The binder covered a surface of a universal stress family protein from Rhodobacterales that was made up of a hydrophobic helical patch, the strand and loop leading into it, an acidic loop nearby and the start of another helix. The binder itself was a three-helix miniprotein of 74 residues.

Target sequence: MYSRILVPVVFDPDHTPEAALEVAKAISNDDARVTILHVIEELPSYATRYVSGDFIEKSREDVKARLSQIADMVPGGEAMVVTGHSARTILEWAETHDSDCIIVSSHKPGVQDYFLGGTAARVVRYAQCSVHVVR

Starting binder sequence: NKISEKEYKEALQIVVYIYYQMSFDDSKKESLKKTKKLAIKKFKEKGFKELTPEQIDKLLKEAKKIVDEYIKEQ

All structures described here were computed, and every gain, loss or lack of change was likewise an estimate and not a measurement.

In the starting model, the binder's first helix made most of the contacts. Its Q13, I14, V16 and Y17 gathered around the target's V51 and F55, its Y20, Q21 and F24 lay near the target's E41, and its D25 reached the target's G118 and T119. The second helix faced the target's D12–D14 loop, D62 and R66, and the third rested on the target's Y46 and Y50. In each round, a script introduced mutations into the working design, the best binder found up to that point.

## Round 1

Together, F24Y, E30W and L38F were computed to be strongly unfavorable. The binder's Y24 still lay against the target's E41, F38 kept the leucine's contacts with the target's D12 and P13, and position 30 made no lasting contact in either form. The visible change was nearby: the binder's D25 lost its hydrogen bonds to the target's G118 and T119, while its neighbor D26 picked up the G118 backbone. The bulkier side chains may have shifted this end of the interface, although none could be singled out.

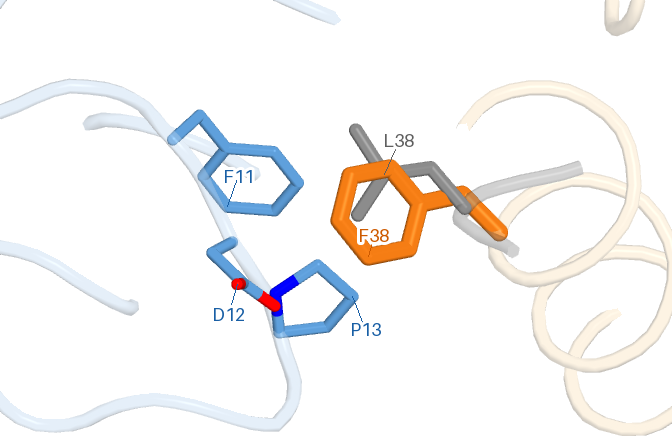
L38F beside the target's F11, D12 and P13, with the old side chain in gray, the new one in orange and target residues in blue. These views use one predicted model apiece and draw its polar contacts as dashes; the text follows the consensus of the predictions, so the two can differ.

## Round 2

The combination of Y20L, L38Y and E45Q was expected to hurt. The binder's Y20 had spanned the target's E41 to P44 and hydrogen-bonded to the E42 backbone, whereas the shorter leucine, lacking a hydroxyl, reached only E41 and L43. Neutral Q45 gave up the salt bridge to the target's R66, and Y38 gained a hydrogen bond to the target's D12 but left P13. The binder's Y17 also slipped off the target's L43 and V51, so the losses plausibly outweighed the new bond.

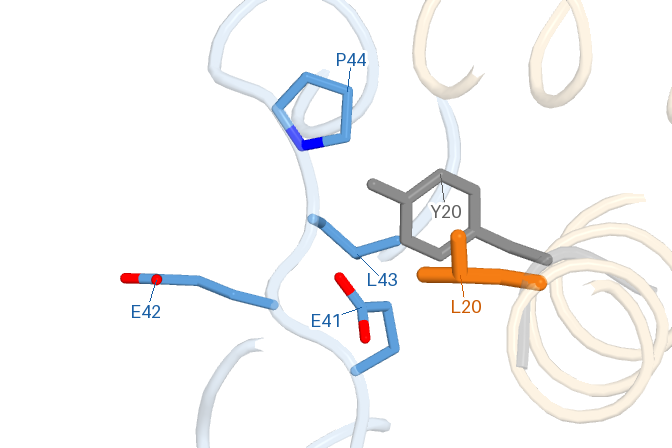
Y20L with the target's E41, E42, L43 and P44.

## Round 3

Q13L, Y17F and D25N were predicted to be very harmful as a set. The variant could not be placed reliably on the target, so only the original contacts offered clues. The binder's Q13 had hydrogen-bonded to the target's S52, which a leucine side chain cannot do. D25 had bonded to the target's G118 and T119 at the start of a helix, where a negative charge is often better suited than a neutral amide. Y17F removed just a hydroxyl, and its share of the outcome could not be separated.

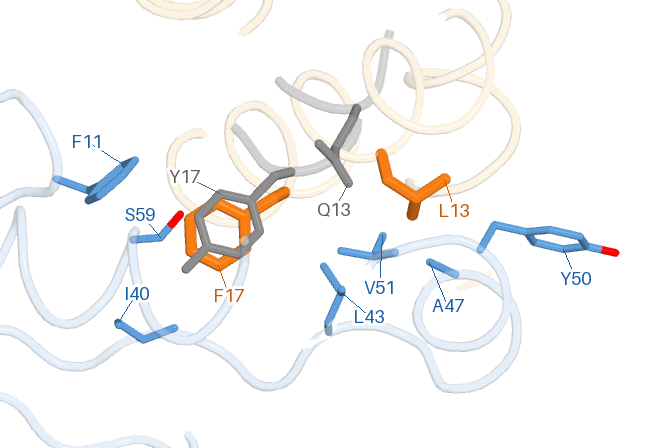
Y17F and Q13L among target residues including L43, Y50, V51 and S59.

## Round 4

I14T, Y17A and L38G were jointly expected to hurt badly. Again no trustworthy complex emerged. In the working design, I14 had touched the target's F55, Y17 had nestled among the target's L43, V51, F55, I56 and S59, and L38 had covered the target's D12 and P13. Each mutation stripped away nonpolar surface, which probably left too little to hold the binder in place.

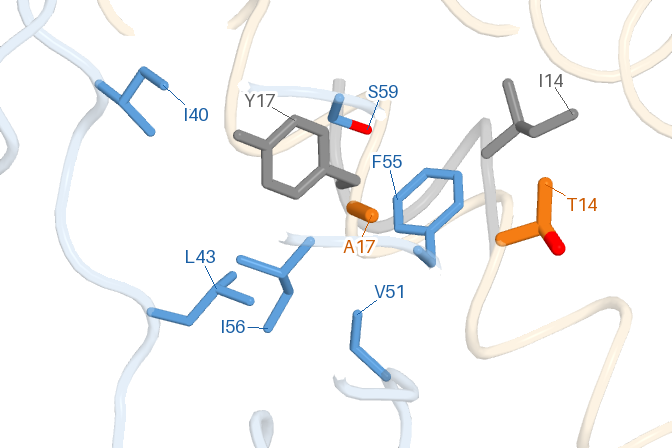
Y17A and I14T near the target's L43, V51, F55 and I56.

## Round 5

With V16A, F24L and K41R, the result was computed to be highly unfavorable. The binding mode became uncertain. Alanine shortened the binder side chain that had met the target's V51, and leucine replaced the ring lying on the target's E41. Arginine kept the charge with which the binder's K41 had paired with the target's D14. Lost packing was a possible cause, but the old contacts did not clearly explain so large an effect.

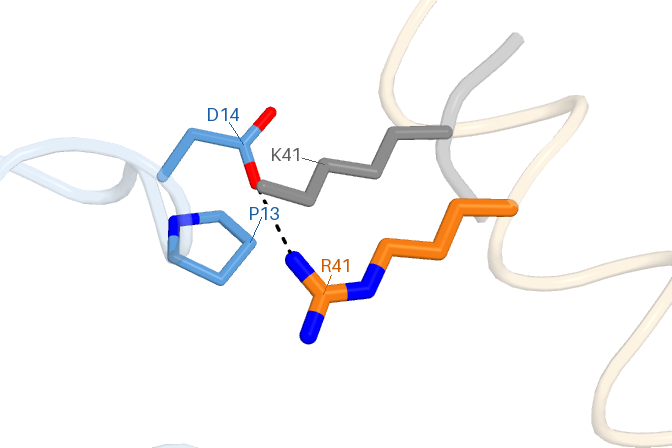
K41R next to the target's P13 and D14.

## Round 6

I14V, Y17F and Y70G were together predicted to be helpful. The binder's V14 retained the contact with the target's F55. F17 stayed against the target's V51, F55, I56 and S59 while exchanging L43 for I40, and a ring without a hydroxyl may have suited these mostly nonpolar surroundings. G70 all but lost contact with the target's Y46. The binder's Y20 also stopped packing against the target's E42, and D25 lost its backbone bond to the target's G118.

No single mutation could be credited, but Y17F was evidently tolerable, which turned suspicion in round 3 toward Q13L and D25N. This variant became the working design.

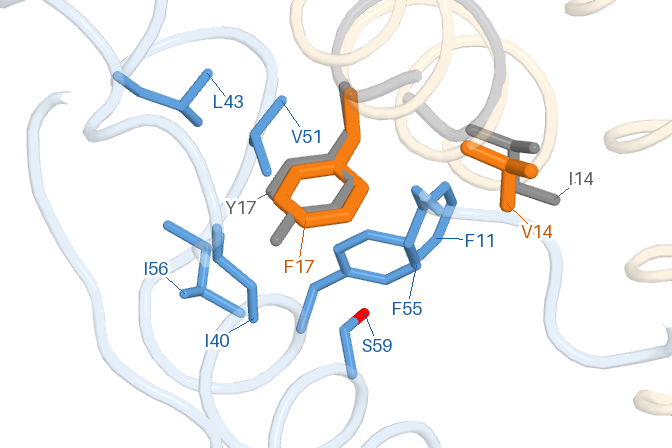
Y17F and I14V with target residues including I40, V51, F55 and I56.

## Round 7

The mutations V15A, F24Q and I71K were predicted to be harmless, with no clear benefit. Glutamine at binder position 24 lay against the target's E41 as phenylalanine had, suggesting that a ring was not required there. Position 15 remained out of steady contact, and position 71 only grazed the target's Y46. The binder's F17 and D25 gained packing on the target's L43 and T119, respectively, but the working design was unchanged.

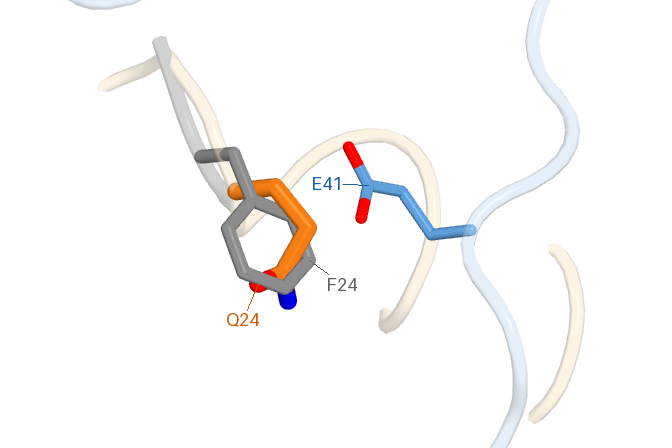
F24Q beside the target's E41.

## Round 8

Introducing K2P, F24Q and K33R was computed to be favorable. The binder's K33 had lacked a stable partner, but R33 formed a salt bridge with the target's D14, as suits a long, positive side chain facing an acidic loop. Q24 stayed on the target's E41, F17 regained the target's L43, and P2 was away from the interface. The binder's E30 came close to the target's D14, a potentially repulsive pairing.

Since F24Q had also been part of a neutral round, the new salt bridge was an appealing explanation, though an effect of the proline could not be excluded. All three mutations were carried forward.

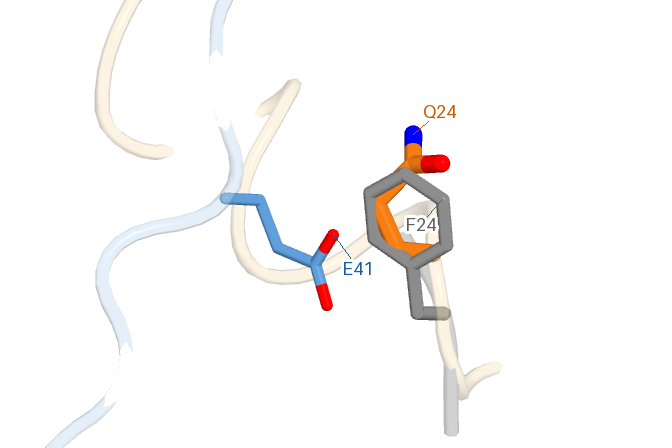
F24Q and the neighboring target residue E41.

## Round 9

K49L, V67I and I71K were expected neither to help nor to hurt. The binder's I67 kept the backbone hydrogen bond that valine had made to the target's Y46, an interaction needing no particular side chain. K71 added a backbone bond to the same tyrosine, F17 picked up the target's I56, and position 49 stayed clear of the target. These additions brought no evident advantage, and the mutations were not kept.

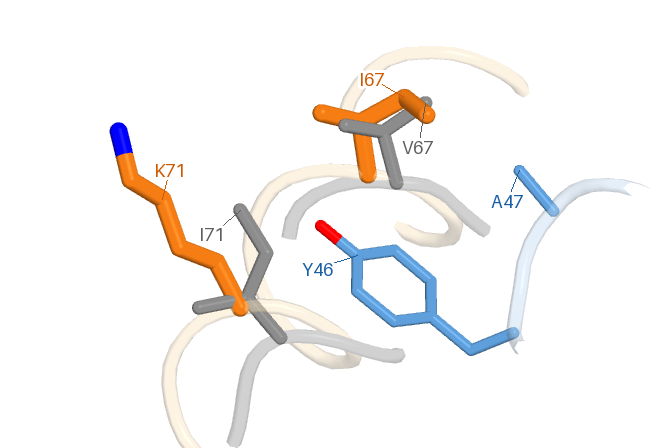
V67I and I71K near the target's Y46 and A47.

## Round 10

The effect of I3L, E10T and K72A was computed to be neutral. None of these binder positions held a steady contact with the target before or after mutation, which probably explained their tolerance. The working design stood.

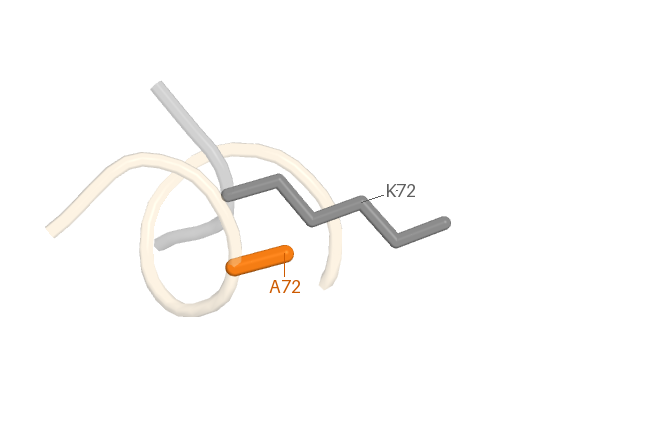
K72A, with no target residue near enough to be shown.

## Round 11

K29E, I40V and K64A were predicted to be harmless but no improvement. These binder positions also lay outside the interface, and even the charge reversal at 29 produced no new contact. The binder's terminal Q74 left the target's Y46, apparently at little cost, and the variant was set aside.

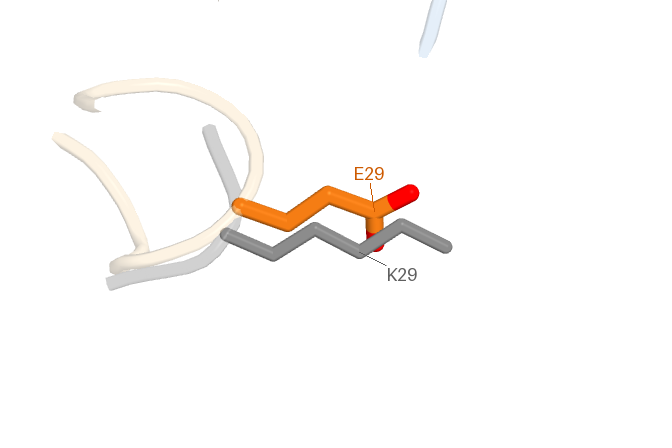
K29E, drawn without target residues because none lay close by.

## Round 12

V16E, Q21T and M22F were expected to hurt severely. No dependable placement was found for the binder. Its V16 had sat against the target's Y50 and V51, a nonpolar spot where a carboxylate would be costly to bury. Threonine was probably too short to reproduce the hydrogen bond from the binder's Q21 to the target's E41 backbone. M22 had only brushed the target's F11 and D12, and a rigid ring there may have fitted poorly.

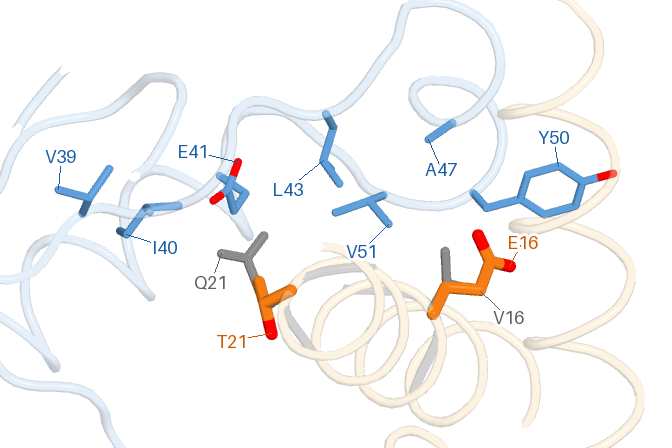
Q21T and V16E, overlaid on the earlier design's pose, with target residues including I40, E41, Y50 and V51.

## Round 13

A large unfavorable effect was computed for F17N, Q24F and R33D. The binder's F17 had contacted the target's I40, L43, V51, F55 and S59, of which the small, polar asparagine kept only F55. D33 lost the salt bridge to the target's D14, and the binder's K46 lost its own to the target's D62. F24 restored a residue present in earlier working designs and still met the target's E41, so the emptied hydrophobic site and the reversed charge were the likelier causes.

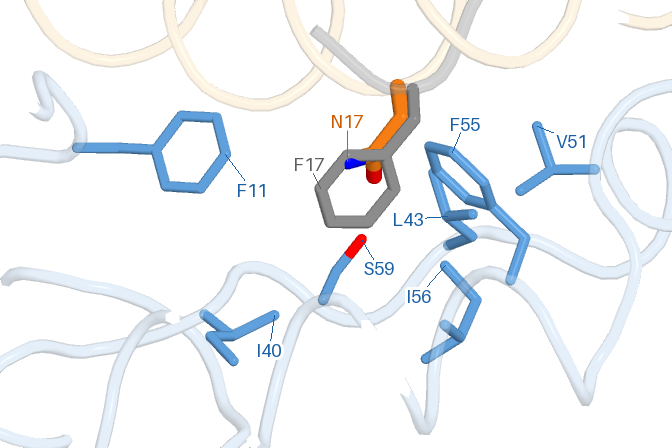
F17N among target residues including I40, L43, V51 and F55.

## Round 14

Taken together, Q13L, Q24E and D25N were predicted to be very harmful. As in round 3, which shared Q13L and D25N, the model gave no reliable complex. The repetition suggested that the binder relied on Q13 bonding to the target's S52 backbone, on D25 bonding to the target's G118 and T119 backbone, or on both. E24 would additionally have placed a negative charge beside the target's E41.

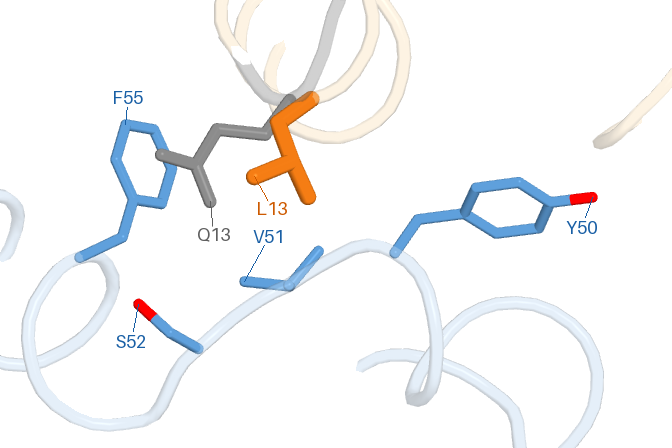
Q13L with the target's Y50, V51, S52 and F55.

## Round 15

Q13K, V14L and F48G were expected to hurt considerably. The binder's K13 touched the target's Y50, abandoning the glutamine's packing on V51 and F55 and its hydrogen bond to S52. L14 still met the target's F55, and position 48 had no steady target contact, although glycine there may have loosened the binder's fold. The binder's K37 gained a salt bridge to the target's D14 while K46 lost the one to D62. With D25 unmutated this time, the result added weight to the apparent importance of Q13.

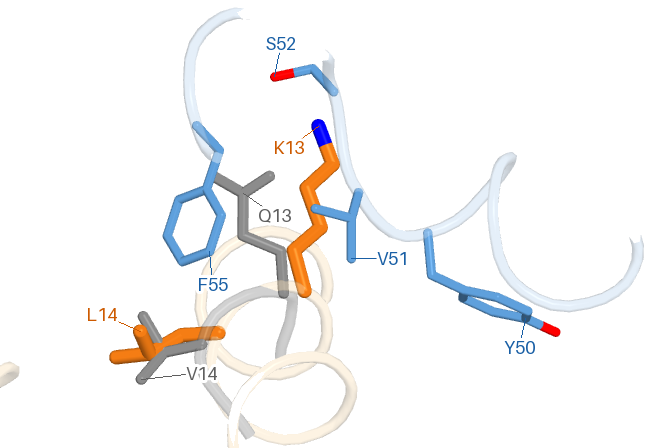
Q13K and V14L beside the target's Y50, V51, S52 and F55.

## Round 16

The set F17M, Q21G and Q74D was computed to be strongly unfavorable. The binder's flexible M17 reached the target's V51, F55, I56 and S59 but not I40 or L43. G21 lost the hydrogen bond to the target's E41 backbone and nearly all packing there, and D74 left the target's Y46. A new salt bridge from the binder's K37 to the target's D14 did not compensate. Because losing the Q74 contact had been tolerated in round 11, positions 17 and 21 were the more probable sources of harm.

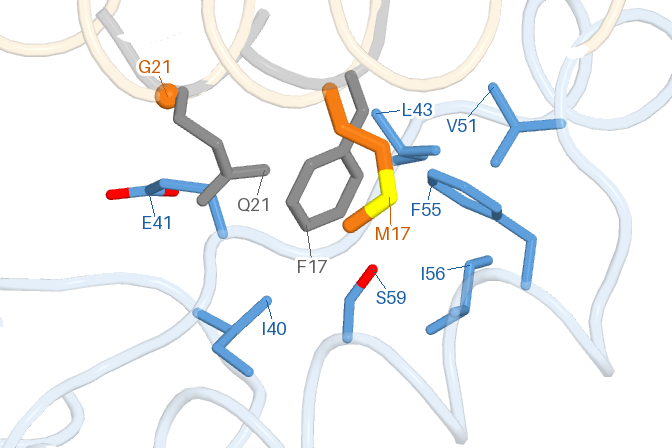
F17M and Q21G with target residues including I40, E41, L43 and F55.

## The resulting design and its target

The best design overall was that of round 8, which carried K2P, I14V, Y17F, F24Q, K33R and Y70G. It had a confidently modeled interface and was predicted to bind better than the starting design.

Final binder sequence: NPISEKEYKEALQVVVFIYYQMSQDDSKKESLRKTKKLAIKKFKEKGFKELTPEQIDKLLKEAKKIVDEGIKEQ

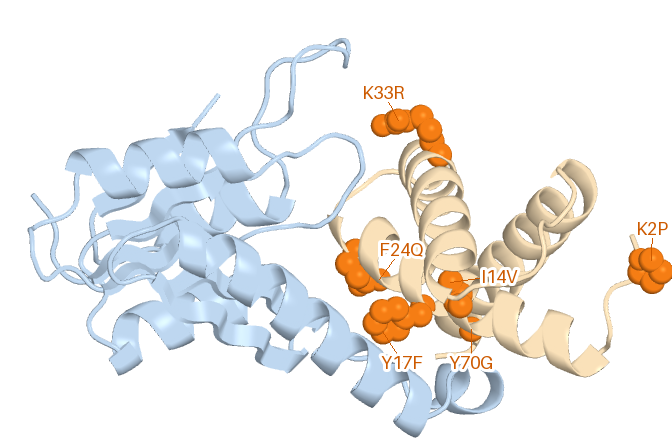
The whole final complex, with the target in pale blue, the binder in pale orange and the side chains that differ from the start as orange spheres.

Because mutations were always made in groups, the preferences at individual positions remained inferences. The predictions favored a binder whose first helix carried the interface, with an aromatic ring at 17 against the target's I40, L43, V51 and F55, supported by compact nonpolar side chains at 14 and 16 and a tyrosine at 20 over the target's E41–P44 stretch. Around this core they favored polar groups able to reach the target's backbone: glutamine at 13 for S52, glutamine at 21 for E41, and aspartate at 25 for G118 and T119. Binder position 24 accepted either glutamine or phenylalanine.

On the second helix, the predictions favored leucine at 38 against the target's D12 and P13, and positive side chains such as R33 and K34 toward that acidic loop. Most changes away from the interface or along the third helix were tolerated. The changes to avoid, on these estimates, were a smaller or nonaromatic residue at binder position 17, a charge at 16, an acid at 24 or 33 facing the target's carboxylates, and replacement of the hydrogen-bonding side chains at 13, 21 and 25.